Designing a minibinder against a Micrococcaceae phosphatase-domain protein

The target is a tyrosine specific protein phosphatases domain-containing protein from Micrococcaceae.

Target sequence: MDDRPGPPAGWDGALNARRLAGDVWRMGRSERLTPAGWRAAAAAGVRTVVDLRNGDERRRRPEDPVDEPAARAGITVLHRPTEDPAHPEFSLVGTPYLNHPRAYPDYLRLFPGPVGAAVRAVAAAEGAVVVHCSAGRDRTGLLALLLLRLAGASPERILAEDEAAVRGINAWHRVAPVPHPVERHHPPERLEAVLADRRAALAPLARGLDAAAWLRAAGLGAGELTALRERLSRPGGP

Starting binder sequence: MTDEEARELNRRSKRTIKEAYEEAFANEEFDAEDLQKRITEEIESYAKAFVESGRPVPKEMREFFADLYRLMR

Predicted structure:
């Protein structure tokens, strides 16, 4: 396992894209990929995309690149939302800690079915797999936490992974053609405060989460855990 | 909590969130982090009141909060 997050993927248009570990990649919403970006992902071996968003988030925006389905014809897109907005407690756990690791323990408690199904899709994926949400930071970050803990990554590696995702979306906010409604680019001093607050919430999970036990309780079998560990330990592909 | 008290809390919570948005917009410098914090604190307070009363968060309010989630995603 590399002790540092990977570099930006270099897939044209890609939002916050990088290799997580082995043949698992992460990014923000896939609508930002240009046709050339999709071909670059395929050339990197990607054959599966796991979209973690709710259904009402899967819409092209006017400023997004033109869609060319042929550019991704060899890639299977799976829909595995990691939350259920209809859950009675959702306002207590999802809304109060919007886009923050403080919500991760509550997601693990409230949404083991959905989160487990997303991880199972990674275990069963053909080829290299991309997991993504909107920003590639928080719902994707929860999966990254589970996968890196399962793979035996150090707490420091896990904290660095979250930091890279935060810096990636922050860099996007500086250049986005349409500003995000409620999130703006942070200058360095403010960004460091944001990172420190996130680190404080994430560190206990990075040190102590038993991902294998959690995944078994969520319904993953021994074969699926083995497949995940193998996938995560693969050498960086071509 | 009575039905009337619940309806008043719904209205008050929506108003507080709207006011937070308007105040953030009126600043010389838009502070998205402060706006997100204020919205989150109000939603947490709202949801706590319903949980403590033994009432589920009403569907109308869950949908209102889901719209805020989409805005913040």
């Amino acid at each position: 396992m590399d002790d540092r997050p990977g570099p930006p993927a270099g897939w044209d248009g890609a939002l916050n894209a990088r290799r997580l570990a082995g043949d698992v990649w992460r990014m923000g919403r896939s609508e930002r990929l240009t046709p050339a970006g999709w071909r670059a992902a395929a050339a990197a071996g990607v054959r599966t995309v796991v979209d973690l968003r709710n259904g009402d988030e899967r819409r092209r925006r006017p400023e997004d690149p033109v869609d060319e389905p042929a550019a991704r014809a060899g890639i299977t897109v799976l829909h595995r939302p990691t939350e259920d907005p209809a859950h009675p407690e959702f306002s207590l756990v999802g809304t109060p800690y919007l886009n923050h690791p403080r919500a991760y323990p509550d997601y693990l408690r409230l949404f083991p079915g959905p989160v487990g199904a997303a991880v199972r899709a990674v275990a069963a994926a053909e080829g290299a797999v991309v997991v993504h949400c909107s920003a590639g930071r928080d719902r994707t970050g929860l999966l990254a936490l589970l996968l890196l803990r399962l793979a035996g990554a150090s707490p420091e590696r896990i904290l660095a992974e979250d930091e890279a995702a935060v810096r990636g979306i922050n860099a996007w906010h500086r250049v986005a053609p349409v500003p995000h409604p409620v999130e703006r680019h942070h200058p360095p001093e403010r960004l460091e405060a944001v990172l420190a607050d996130r680190r404080a919430a994430l560190a206990p999970l990075a040190r102590g989460l038993d991902a294998a036990a959690w995944l078994r309780a969520a319904g993953l079998g021994a074969g699926e855990l083995t497949a995940l560990r193998e996938r995560l330990s693969r050498p960086g592909g071509p | 909590m009575t039905d009337e008290e619940a309806r008043e809390l719904n209205r008050r919570s929506k108003r507080t969130i709207k006011e937070a948005y308007e105040e953030a917009f009126a600043n010389e410098e838009f502070d998205a982090e402060d706006l997100q914090k204020r919205i989150t604190e109000e939603i947490e307070s709202y949801a706590k009141a319903f949980v403590e009363s033994g009432r589920p968060v009403p569907k109308e309010m869950r949908e209102f909060f889901a719209d805020l989630y989409r805005l913040m995603r």

All complex structures here are predicted, and effects on binding are computed from their interfaces rather than measured.

What happens when A32S adds a hydroxyl group in the binder's second helix?

Prediction: The substitution is predicted to be neutral. Alanine rests against target V182 and E183, whereas serine touches E183 and R184 and hydrogen bonds to the R184 backbone. The new bond may only repay the cost of taking a hydroxyl out of water. The starting design remains the reference, the best design so far, against which each candidate is compared.

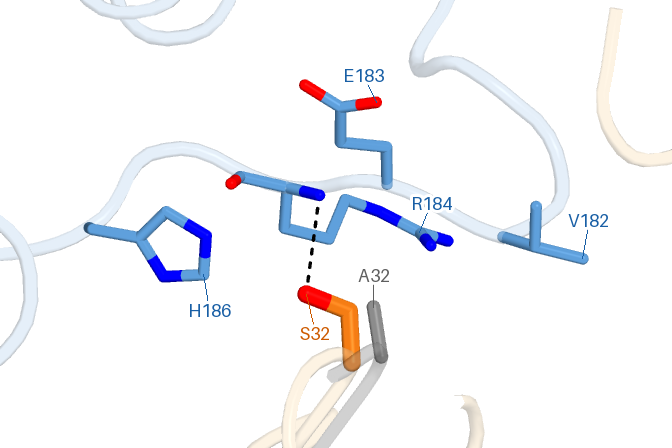
A32S beside target V182, E183, R184 and H186, with the old side chain in gray, the new one in orange and target residues in blue. Dashes in these pictures mark polar contacts in a single prediction; the text follows the consensus of the predictions, so the two can differ.

How does F65N, which replaces a ring in the binder's third helix with a small amide, affect binding?

Prediction: It is predicted to weaken binding. Phenylalanine lies against target S91, and with asparagine the binder cannot be placed reliably. Losing a broad nonpolar surface is a plausible cause. The reference keeps F65.

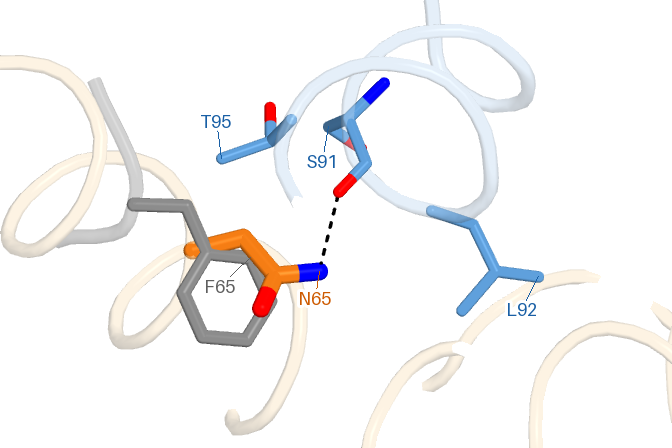
F65N with target S91, L92 and T95.

What does R73N do at the binder's C-terminal end?

Prediction: Predicted binding is much weaker. Arginine forms a salt bridge with target E83, hydrogen bonds to N99 and Y107, and makes a backbone hydrogen bond with S134. It also touches target E57 and the similarly charged R139. The candidate has no dependable pose, but asparagine presumably lacks the reach and charge for this network. R73 stays.

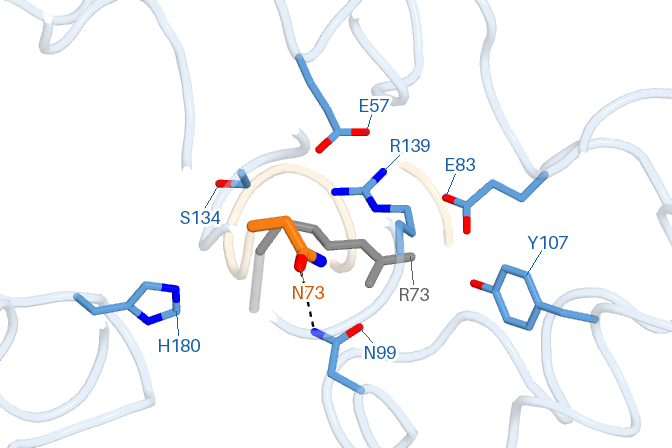
R73N among target E57, E83, N99, Y107, S134 and R139.

What follows from R62V, a change from long and charged to short and nonpolar in the third helix?

Prediction: Predicted binding is about the same. Arginine only grazes target A86, while valine settles against A86 and P88. The binder shifts, gaining among other contacts a salt bridge from its E33 to target R190, while its A32 leaves target E183. The added contacts bring no clear advantage, and the reference stands.

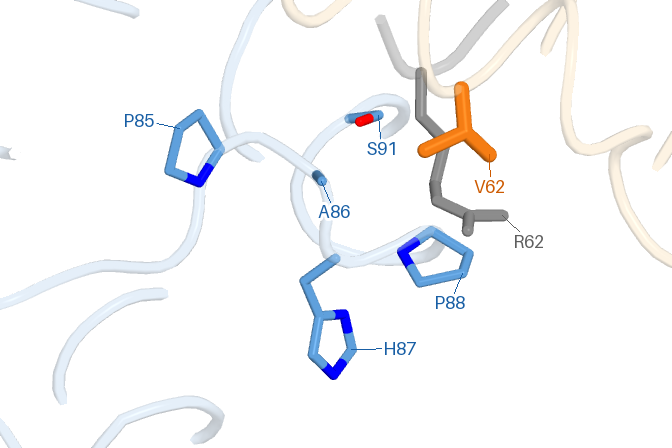
R62V near target P85, A86, H87 and P88.

How do E33L, Q36R and A47V act together in the second helix?

Prediction: The combination is predicted to be neutral. Binder positions 33 and 36 previously made only glancing contacts. Now L33 meets target V194, and R36 lies against target H100 and pairs with D197. V47 keeps alanine's contact with target L92 but loses S91. Elsewhere, binder R73 loses its backbone bond with target S134, so gains and losses may cancel. None of the three is kept.

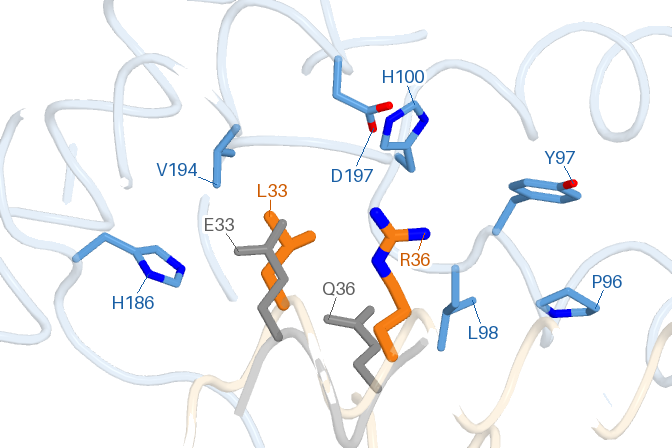
Q36R and E33L with target H100, H186, V194 and D197.

What is the effect of D31Q, which removes a negative charge from the loop before the second helix?

Prediction: It is predicted to diminish binding. Aspartate forms a salt bridge with target R190 that uncharged glutamine cannot reproduce. This is the likely explanation, although the candidate's placement is too uncertain to confirm it. D31 is retained.

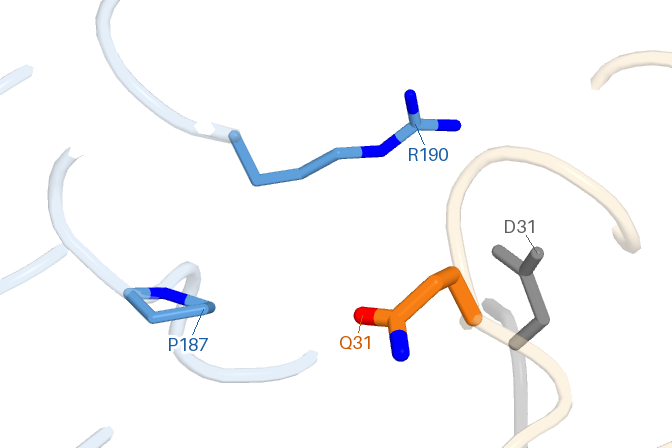
D31Q beside target P187 and R190.

What if R73E reverses the charge of the binder's terminal side chain?

Prediction: The substitution is predicted to be strongly deleterious. No trustworthy pose emerges, but glutamate would bring a negative charge to where arginine meets target E57 and E83. Together with R73N, this suggests a need for a long, positive side chain, despite nearby target R139. The reference is unchanged.

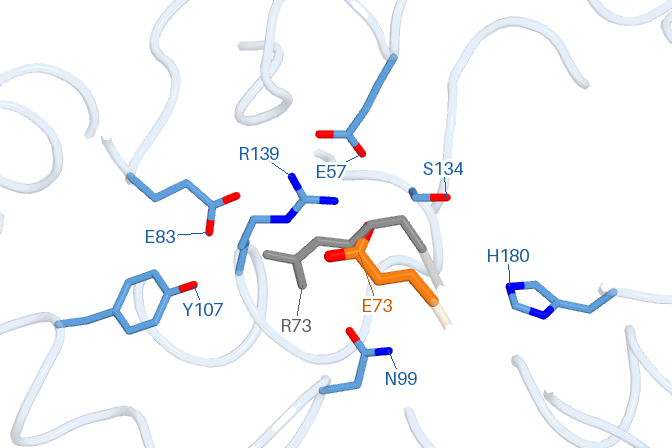
R73E laid onto the earlier design's pose, with target E57, E83, N99, Y107 and R139.

How does the binder respond when F65A trims a third-helix side chain to a methyl group?

Prediction: The modelled interface deteriorates. The ring that covered target S91 is gone, and the binder's position becomes uncertain. Since both alanine and asparagine fall short, size seems to matter here, beyond simply being nonpolar. F65 stays again.

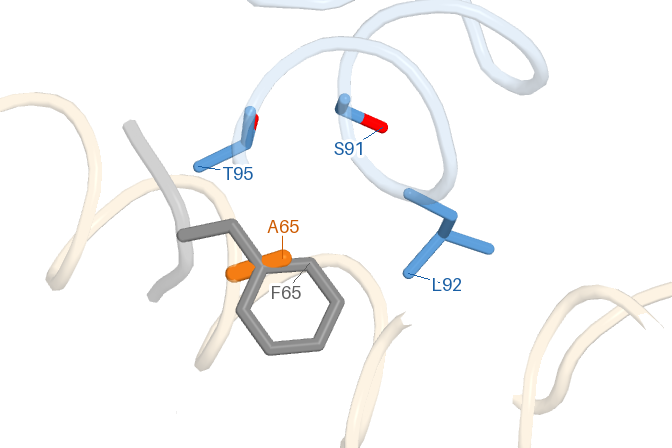
F65A with target S91, L92 and T95.

What about Y69S, which exchanges a ring for a small polar side chain one turn further along?

Prediction: Predicted binding is essentially unchanged. Tyrosine touches target F90, T95 and L98 and hydrogen bonds to T95, while serine keeps only that bond. New contacts elsewhere, including binder E33 with target R190 and binder E44 with target Y97, may compensate. The reference keeps Y69.

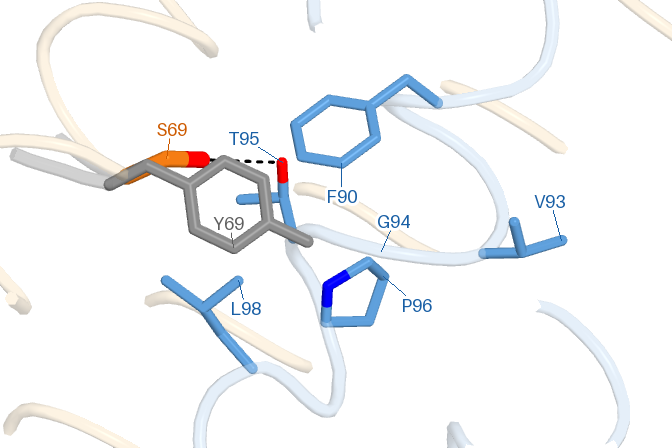
Y69S near target F90, T95 and L98.

What happens when E28P, in the loop before the second helix, joins A32S and R62V?

Prediction: The trio is predicted to boost binding. Binder E28 had no steady contact, and proline only brushes target R184. S32 again bonds to the target R184 backbone, and V62 again meets target A86 and P88. The pose shifts, bringing binder F25 onto target V182.

Proline may stiffen the loop. However, it is never tried alone, and the other two were individually neutral in prediction, so the benefit could come from proline or from the combination. This candidate becomes the reference.

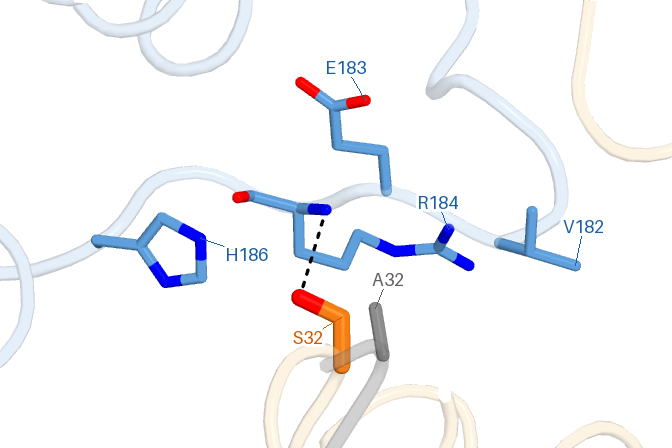
A32S with target V182, E183, R184 and H186.

How does the design fare with the loop substitutions P28E and V57L plus M72Y in the third helix?

Prediction: The set is predicted to weaken binding greatly. In the reference, binder P28 grazes target R184, binder V57 touches target L92, and binder M72 rests on target L98 while making backbone hydrogen bonds with N99 and H180. The candidate cannot be positioned with confidence. A bulky tyrosine might crowd its site, but no single substitution can be blamed, and all are dropped.

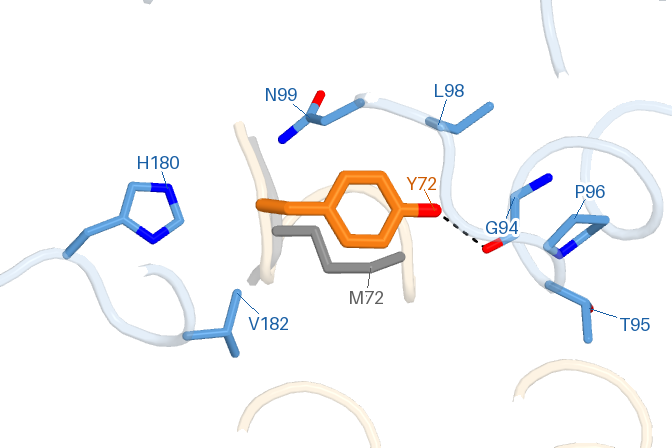
M72Y among target L98, N99, H180 and V182.

What comes of V62S, Y69F and M72N, all in the third helix?

Prediction: The modelled interface is about as good as before. Serine largely gives up valine's contacts with target A86 and P88. Phenylalanine loses the hydrogen bonds that binder Y69 makes in the current pose to target N54, E57, E83 and R139, but nestles against P85, F90, T95 and L98. Asparagine preserves methionine's contact with target L98 and backbone bond with N99. Nonpolar contact may offset the lost bonds. The reference stays.

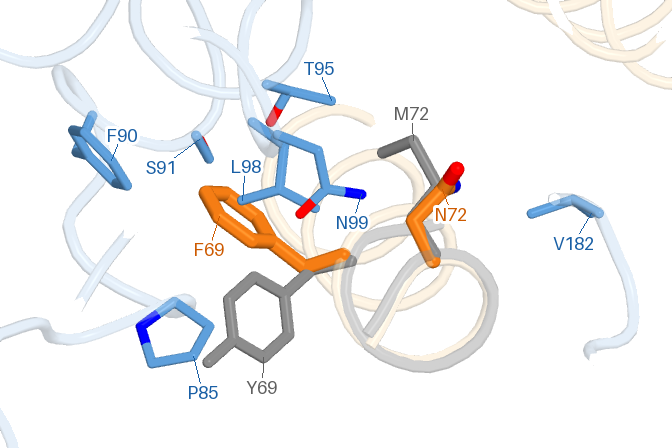
Y69F and M72N with target P85, F90, T95, L98 and N99.

What does T40A, a smaller side chain without a hydroxyl, do in the second helix?

Prediction: It is predicted to strengthen binding. Both residues lie against target P96 and Y97, and alanine gives up threonine's hydrogen bond to the P96 backbone. Meanwhile, binder I43 and F65 gain contact with target L92. The smaller residue may let the helix seat more comfortably, outweighing the lost bond. T40A is carried forward.

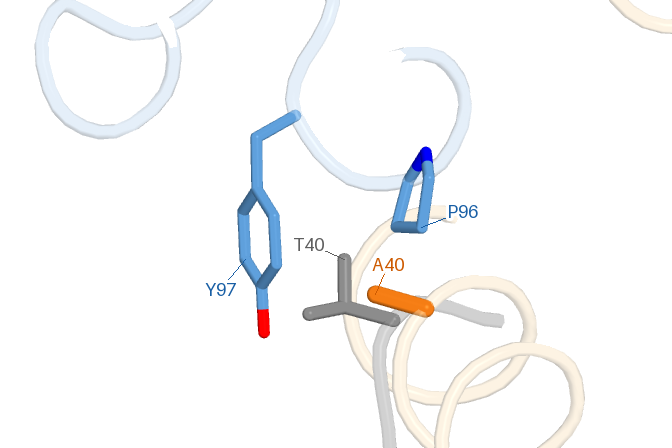
T40A beside target P96 and Y97.

How does Y21L, in the binder's first helix, change the picture?

Prediction: Predicted binding is stronger. Tyrosine leans on target V182, which leucine hardly reaches, so the local contact does not explain the result. Binder L35 regains contact with target V182 and binder E33 meets target H186, suggesting that removing the ring lets neighbors settle. Y21L joins the reference.

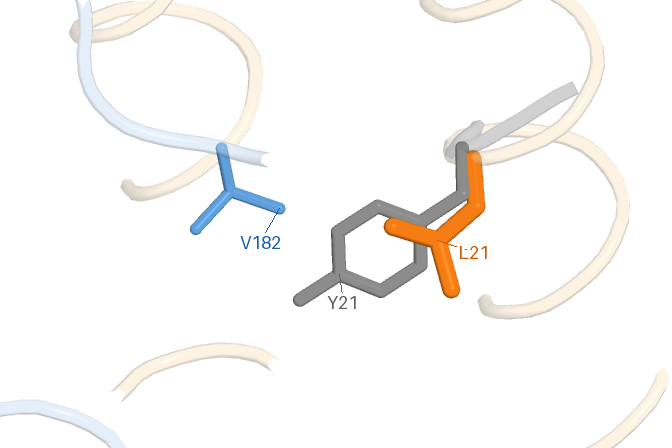
Y21L next to target V182.

What results from pairing I43Y in the second helix with Y69H in the third?

Prediction: The pair is predicted to be deleterious. Isoleucine touches target L92 and P96, while the new tyrosine touches S91, T95 and P96 and bonds to the S91 backbone. Histidine retains the packing of binder Y69 and its bond to target E83, but loses the bonds to N54 and R139. Binder Y46 and V62 also leave target L92 and P88, respectively. Poorer nonpolar packing may be responsible, though the two effects cannot be separated. Neither substitution is kept.

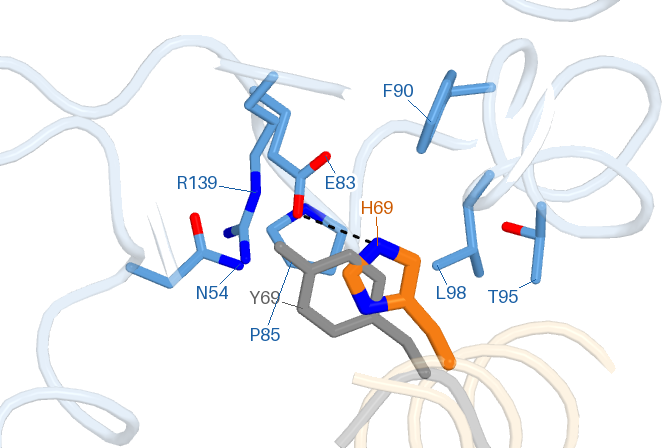
Y69H among target N54, E83, P85, F90, L98 and R139.

What about Q36S in the second helix together with Y69R in the third?

Prediction: The modelled interface improves. Glutamine hydrogen bonds to target N99 and the V182 backbone, whereas serine has no lasting contact. Arginine trades tyrosine's bonds to target N54, E83 and R139 for bonds to T95 and the P85 backbone, while lying along F90, T95 and L98. Binder I43 and F65 also gain contact with target T95. Arginine's nonpolar stem and polar tip may suit this mixed surface, but the credit belongs to the pair. Both enter the reference.

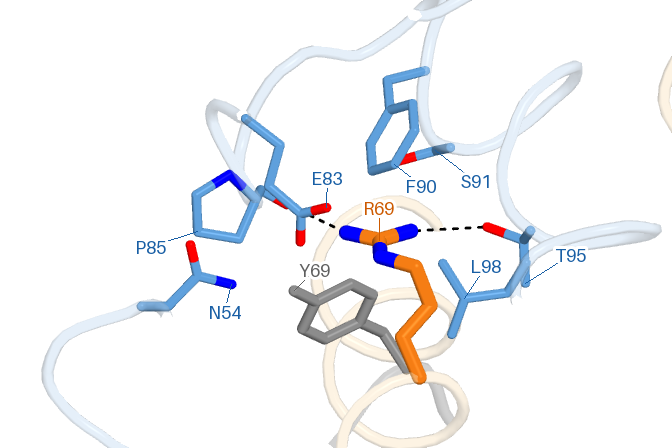
Y69R among target E83, P85, F90, T95 and L98.

How does A40L, a larger nonpolar side chain in the second helix, compare?

Prediction: It is predicted to diminish binding. Alanine touches both target P96 and Y97, but leucine touches only P96. Since alanine also outperforms threonine, this site probably has little room. The reference keeps A40.

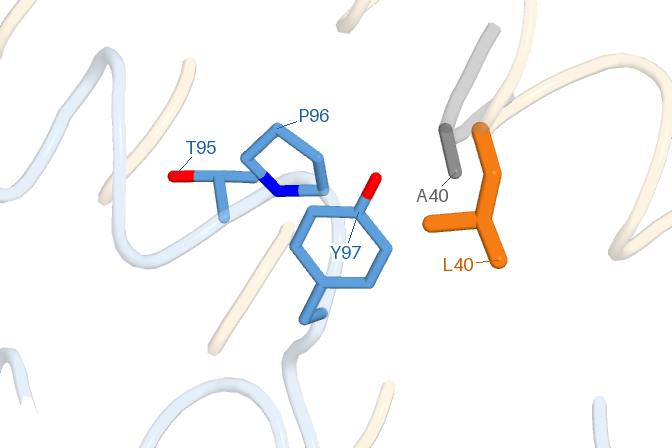
A40L beside target T95, P96 and Y97.

And what does the same exchange do in the third helix, as A66L?

Prediction: It is predicted to be neutral. Leucine makes fuller contact with target P85, which alanine only skims, but binder R73 loses its backbone hydrogen bond with target H180. The two effects may balance, and A66 stays.

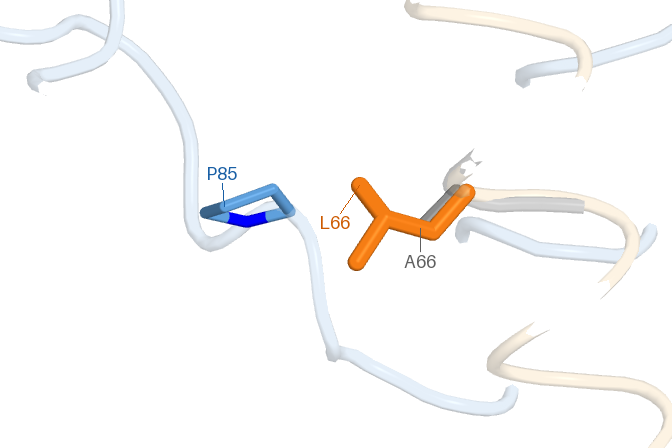
A66L next to target P85.

The best design overall carries Y21L, E28P, A32S, Q36S, T40A, R62V and Y69R. Its predicted binding is much stronger than that of the start, and its interface is modelled with confidence.

Final binder sequence: MTDEEARELNRRSKRTIKEALEEAFANPEFDSEDLSKRIAEEIESYAKAFVESGRPVPKEMVEFFADLRRLMR

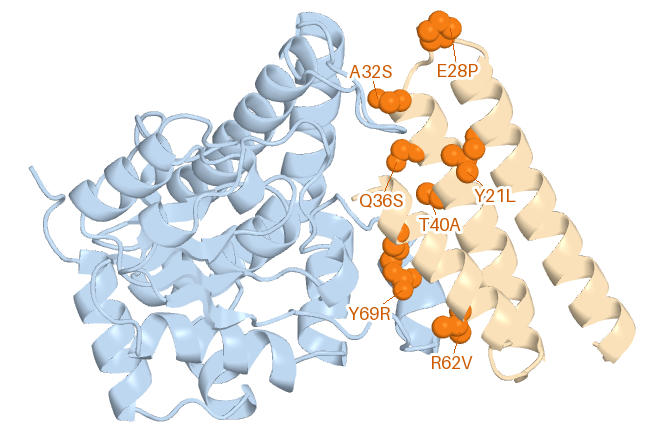
The whole final complex, with the target in pale blue, the binder in pale orange and side chains that differ from the start as orange spheres.

Against this target, the predictions most clearly favor arginine at binder position 73, where it pairs with target E57 and E83 and bonds to Y107. They also favor an acidic residue at binder position 31, facing target R190, and a large ring at binder position 65, over target S91 and T95. Binder position 40 does best with a small alanine against target P96 and Y97, and binder position 21 prefers leucine to tyrosine.

Nonpolar contacts surround these positions in the final model. Binder F25, F30, L35, L71 and M72 gather around target V182, while binder Y46, A47 and V57 cover target L92. Binder P28, S32 and V62 are favored as a group, as are S36 and R69, although position 69 tolerates quite different side chains.

The predictions argue against a short neutral or an acidic residue at binder position 73, removing the charge at 31, shrinking 65 or enlarging 40. They also disfavor I43Y with Y69H, and P28E with V57L and M72Y. An added hydrogen bond or salt bridge often leaves predicted binding unchanged, so each new contact should be weighed against what shifts around it.